Designing a minibinder against an Enterococcus DUF5082 domain-containing protein

Target sequence: MSEEKKKDSLDEMIMLNRELQTVTDELDKNKKQIEKLEEADDITQQIYKENTDILDELAYYWKGDKANRFLYTAYEENEYDHKRAMNALDKAQYELEQEQKSLVKKEENLVDKQIKLRQESS

Starting binder sequence: KKSSRRDVDIFIEFIDKKERILKDFRKVLRRLHDISDGPGDDPDDDDPDDDPDDLGKKFKKAYRKFLRMQ

Here is the predicted structure of the unmutated complex.
């Protein structure tokens, strides 16, 4: 192998290692955001359950025509807002999972290139 | 469209704001509970907000903020 070809192979391996480190860092960031989203899902369910419990308590203490008109729609508005929040969480989870799949495929391709380059150099 | 990672952080910020509004709801409910129990057990606490309809209006205002957050 010529000295120029050995240097070109070394330069390519250095570039592959940098690219692989970048992909690994991006996978770590993606994983952290997925974990945050799982926690946000739990908190979101707790918030809307707590809001329902609060409306039930309000109905016990606040009586009359004004209270009845407010409460009639408040339960429906809470349920609608809860569904909107869950849809946003589902969309965010889907997008993070698609990003993860793309990054895993890129990582696999870079590892395959490293293996092939090492075999050619030996 | 911005990164999906940034969308998570934005959503968490909105959830934190909604959670703080729930604390305001609990304060109103505590006052409603106190006026429904008859004579207070805390003679040093002189509270002028004893009208259930006025407390209900405060709850309704905070509830609108809770629903408007995105």
């Amino acid at each position: 192998m010529s000295e120029e070809k050995k240097k070109d192979s070394l330069d390519e391996m250095i570039m592959l290692n940098r690219e692989l480190q970048t992909v690994t860092d991006e996978l770590d960031k993606n994983k952290k955001q997925i974990e945050k989203l799982e926690e946000a899902d739990d908190i979101t369910q707790q918030i809307y359950k707590e809001n329902t419990d609060i409306l039930d308590e309000l109905a016990y203490y606040w009586k009359g025509d004004k209270a009845n008109r407010f409460l009639y729609t408040a339960y429906e508005e809470n349920e609608y807002d809860h569904k909107r929040a869950m849809n946003a969480l589902d969309k965010a989870q889907y997008e993070l999972e698609q990003e993860q799949k793309s990054l895993v495929k890129k990582e696999e391709n870079l590892v395959d290139k490293q293996i092939k380059l090492r075999q050619e150099s030996s | 469209k911005k990164s999906s990672r940034r969308d998570v952080d934005i959503f968490i910020e909105f959830i934190d704001k909604k959670e703080r509004i729930l604390k305001d709801f609990r304060k109103v409910l505590r006052r409603l509970h106190d006026i429904s129990d008859g004579p207070g057990d805390d003679p040093d606490d002189d509270d002028p907000d004893d009208d259930p309809d006025d407390l209900g209006k405060k709850f309704k205002k905070a509830y609108r903020k809770f629903l408007r957050m995105q």

The site is a long, mostly helical surface of the target, running roughly from E26 to L103, with W62 and K63 in a loop. Nonpolar residues such as I47, I54, L58 and F70 lie among charged ones such as E26, E77 and D81, and the binder lays two helices against them. Nothing here is measured: every structure and outcome is a computed prediction. Each round makes replacements in the binder and compares the result with the reference, the best design up to that point.

Round 1. Q: What does L32→M do in the binder's first helix?
A: The design ranks higher and becomes the reference. L32 touches only the target's Y61, whereas methionine also reaches L58 and W62. Its longer, flexible side chain probably fills this nonpolar corner better.

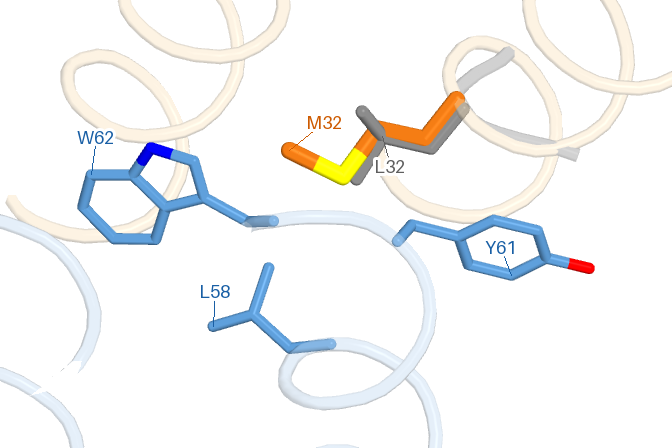
L32→M beside target L58, Y61 and W62, with the old side chain gray, the new one orange and target residues blue. These views use one predicted model apiece and draw its polar contacts as dashes; the description keeps to bonds found in a majority of the models.

Round 2. Q: What follows from M32→I together with L67→R in the second helix?
A: Predicted affinity decreases sharply, and the reference stays. The shorter, branched isoleucine keeps target Y61 but gives up L58 and W62. R67 forms salt bridges with target E77 and D81, where leucine simply packs, while binder K18 loses its own bridge to D81. Either replacement could be responsible.

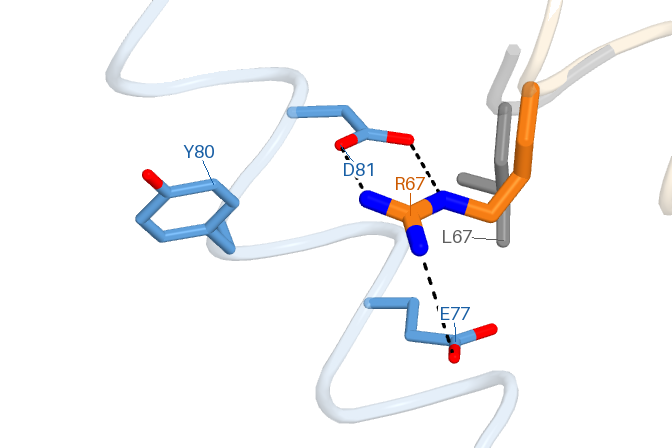
L67→R near target E77, Y80 and D81.

Round 3. Q: How does the binder fare with I15→E and Y63→F?
A: It ranks far worse, and no reliable binding arrangement emerges. In the reference, I15 rests against target I43, T44 and I47, a likely poor home for a charge. Y63 hydrogen-bonds to target N51 and the backbone of A74, which phenylalanine's side chain cannot do. Both are plausible causes.

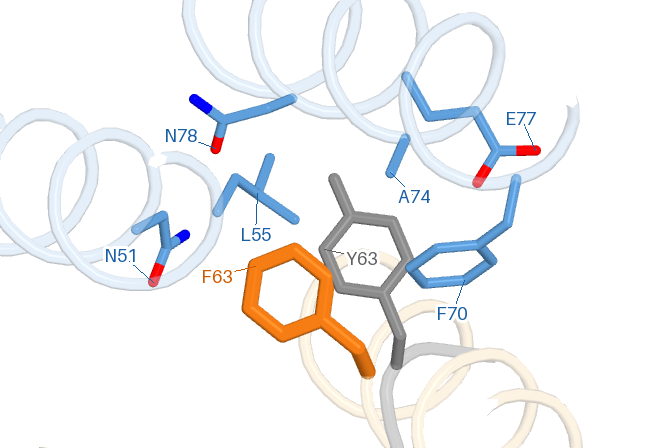
Y63→F among target N51, L55, F70 and A74.

Round 4. Q: What about L29→Y with Q70→L?
A: The pair brings a large predicted loss, and the binder's placement becomes uncertain. L29 fits against target I54, E57 and L58, where a tyrosine ring may be too bulky. The binder's terminal Q70 only grazes target R84, which makes position 29 the likelier cause, though it is not tested alone.

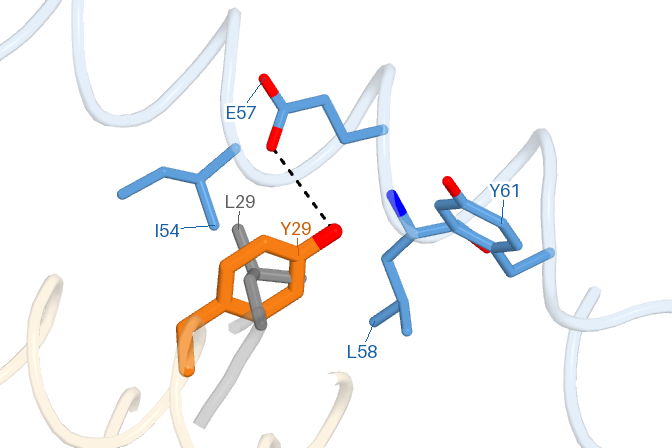
L29→Y beside target I54, E57, L58 and Y61.

Round 5. Q: What happens when K18→E reverses a charge in the first helix?
A: The design is expected to be a much weaker binder, with no dependable pose. K18 forms a salt bridge with target D81. Glutamate presumably turns that attraction into repulsion, and here a single replacement accounts for the whole loss.

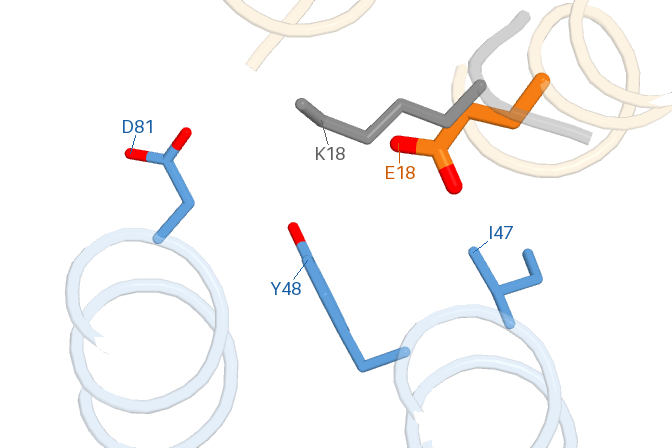
K18→E near target I47, Y48 and D81.

Round 6. Q: Where do F59→P and F66→M leave the design?
A: It ranks far lower, and its position on the target is unresolved. In the reference, F59 covers target I54, L55, L58 and F70, while F66 lies against I47, Y48 and N51. Both rings are removed at once, and proline may also distort the second helix.

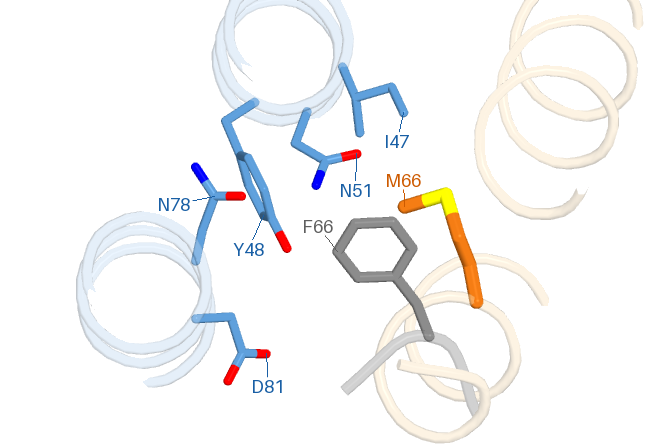
F66→M near target I47, Y48 and N51.

Round 7. Q: What comes of F11→Y and K60→E?
A: Predicted affinity increases, and both replacements enter the reference. Y11 keeps much of the old ring's packing, on target A40, A85 and L89, and adds a hydrogen bond to T44. E60 still touches target F70, now also meets W62, and forms a salt bridge with K66. Each suits its surroundings, so the credit cannot be assigned.

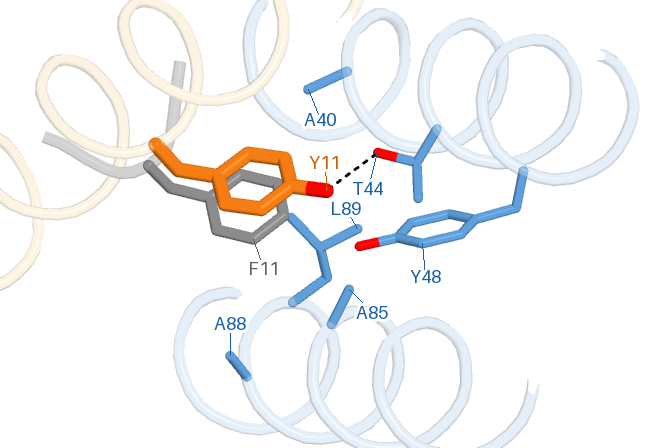
F11→Y among target A40, T44, A85 and L89.

Round 8. Q: How do F14→M and Y63→W compare with the reference?
A: They yield a predicted gain, and both are carried forward. Like tyrosine, W63 packs on target L55, F70 and A74, but it also lies against N51 and N78 and hydrogen-bonds to E77 instead of N51. F14 only skims target Y48, and M14 makes no lasting contact. The larger ring is the likelier source of the gain, although this is an inference.

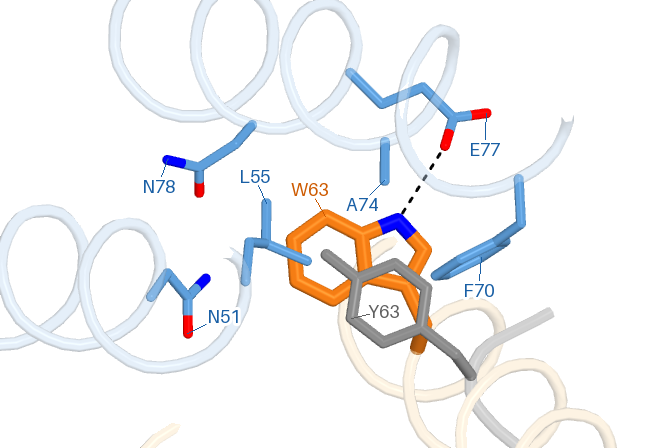
Y63→W among target N51, L55, F70, A74, E77 and N78.

Round 9. Q: What is the effect of D9→E with F59→A?
A: The design ranks much worse, so the reference stands. E9 keeps the hydrogen bond to target Q33 and the salt bridge with K36. A59, however, touches only L58, losing I54, L55 and F70. The vacated nonpolar patch is the probable cause.

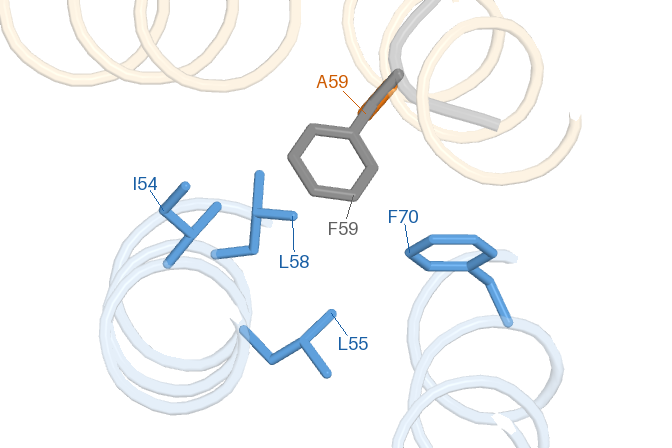
F59→A facing target I54, L55, L58 and F70.

Round 10. Q: What do F25→S and L67→Y bring?
A: A large predicted loss. S25 still touches target I54, and Y67 keeps E77 and D81 while adding a hydrogen bond to N78, so these contacts do not explain the drop. Serine offers far less nonpolar surface, and binder F66 slips away from target N51; either might contribute.

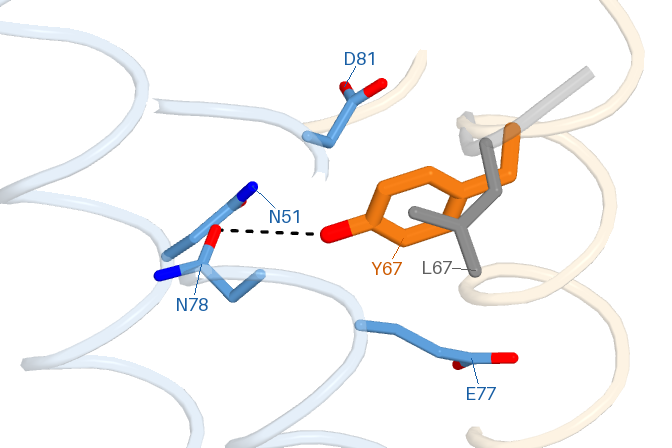
L67→Y near target N51, E77, N78 and D81.

Round 11. Q: How does S36→M with R64→Q rank?
A: About level with the reference, which is retained. Methionine touches target Y61 just as serine does, while Q64 gives up the salt bridge with target E77 and hardly reaches it. The bridge may matter little, or the two effects may cancel.

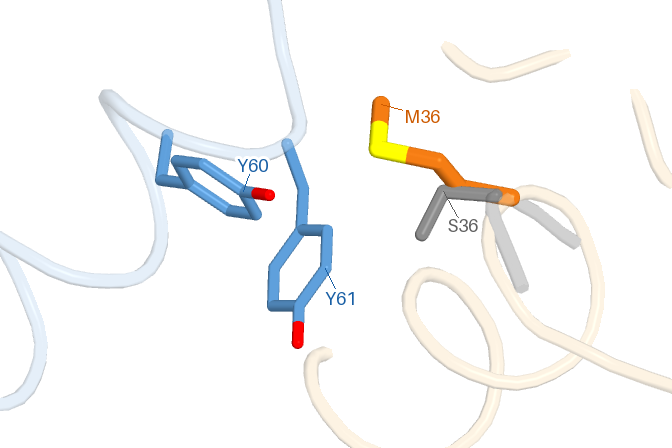
S36→M beside target Y60 and Y61.

Round 12. Q: What does F59→L do on its own?
A: The design ranks lower. Leucine keeps target L58 but loses I54, L55 and F70, and binder W63 also parts from L55. Together with the proline and alanine variants, this suggests that the patch needs a broad ring and that nonpolar character alone is not enough.

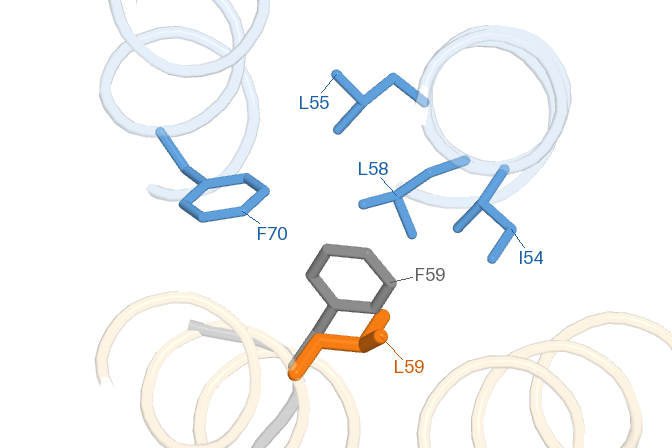
F59→L facing target I54, L55, L58 and F70.

Round 13. Q: What about K2→R, at the start of the first helix?
A: Predicted affinity is essentially unchanged, and K2 stays. The positive charge is conserved, and neither side chain makes a persistent contact with the target.

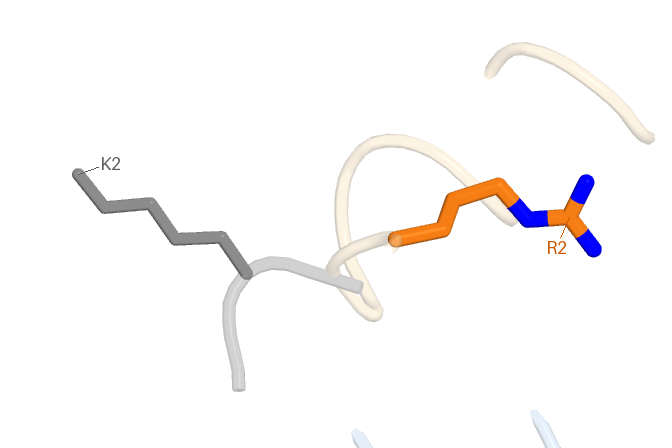
K2→R, with the old binder laid onto the new pose and no target residue close enough to draw.

Round 14. Q: How does the design respond to R5→A and F66→V?
A: It is expected to be a far weaker binder. R5 forms salt bridges with target E26 and E99 and hydrogen-bonds to the E26 backbone, while alanine merely touches Q33. V66 no longer holds target I47, Y48 or N51, and binder Y11 loses its bond to T44. Both helices give up contacts, so neither replacement can be singled out.

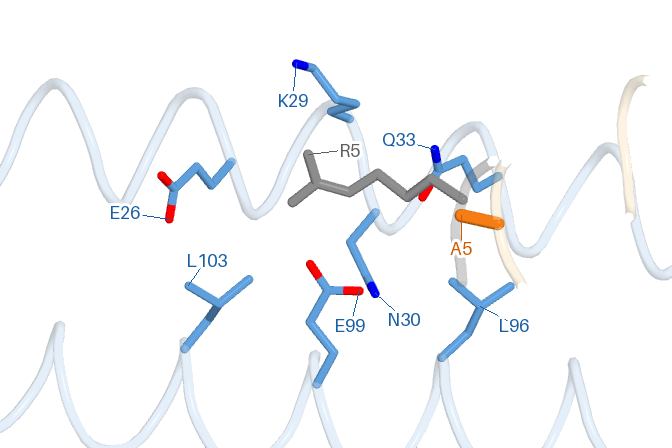
R5→A near target E26, K29, Q33 and E99.

Round 15. Q: What results from R26→W and E60→M?
A: The ranking hardly moves, and neither is kept. W26 trades salt bridges with target E50 and E57 for packing on both and a hydrogen bond to E50, while still touching I54. M60 packs on target W62 and F70 just as E60 does, whose bridge to K66 is already absent from this reference. Packing may be able to stand in for charge here.

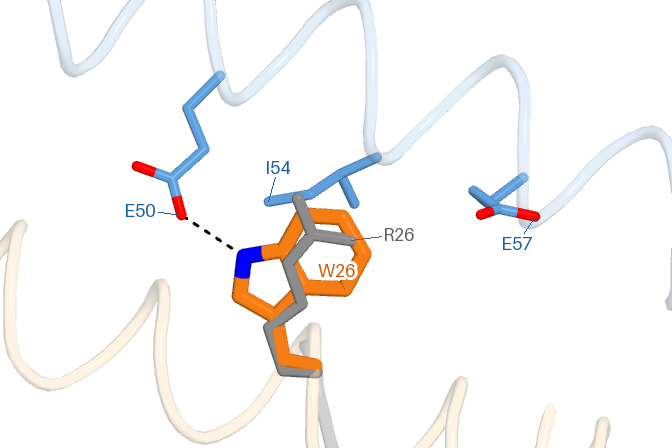
R26→W beside target E50, I54 and E57.

Round 16. Q: What is the outcome of V8→I with L29→F?
A: Predicted affinity falls steeply. F29 touches the same target residues as leucine, I54, E57 and L58. I8 keeps target L37 but exchanges L96 for Q33, and nearby binder R5 loses its hydrogen bonds to target E26 and Q33. Extra bulk at either position may push the helix out of place.

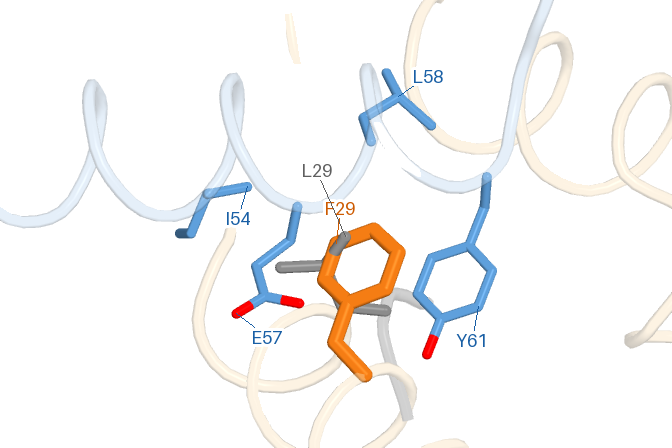
L29→F beside target I54, E57, L58 and Y61.

The best design overall comes from round 8 and carries F11→Y, F14→M, L32→M, K60→E and Y63→W. It ranks far higher than the starting binder, and its interface is predicted with confidence.

Final binder sequence: KKSSRRDVDIYIEMIDKKERILKDFRKVLRRMHDISDGPGDDPDDDDPDDDPDDLGKKFEKAWRKFLRMQ

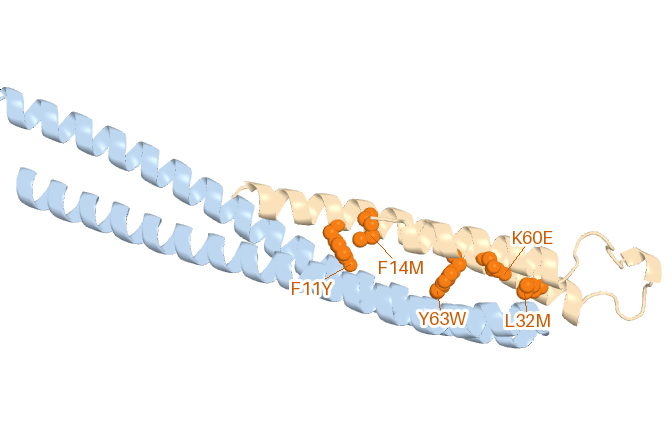
The whole final complex, with the target pale blue, the binder pale orange and side chains that differ from the start as orange spheres.

What does this target want from a binder? The predictions favor broad nonpolar coverage with well-placed polar partners. Single replacements give the clearest evidence: phenylalanine at binder position 59 over target I54, L55, L58 and F70, a flexible methionine at 32 reaching L58, Y61 and W62, and a positive K18 facing D81.

Paired replacements point, less certainly, to rings that can also hydrogen-bond, with binder Y11 meeting target T44 and binder W63 meeting target E77. They also favor keeping binder R5 between the target's E26 and E99, nonpolar I15 and F66 around the target's I47, and the binder's V8, F25, L29 and L67 as they are. Binder positions 2, 26, 36, 60 and 64 appear more tolerant.

The predictions disfavor an acid at binder position 18 and a smaller side chain at 59. They probably also disfavor a charge at 15, a ring at 29 and loss of the ring at 66. A new salt bridge or hydrogen bond is no guarantee of a predicted gain, as both designs altered at position 67 show.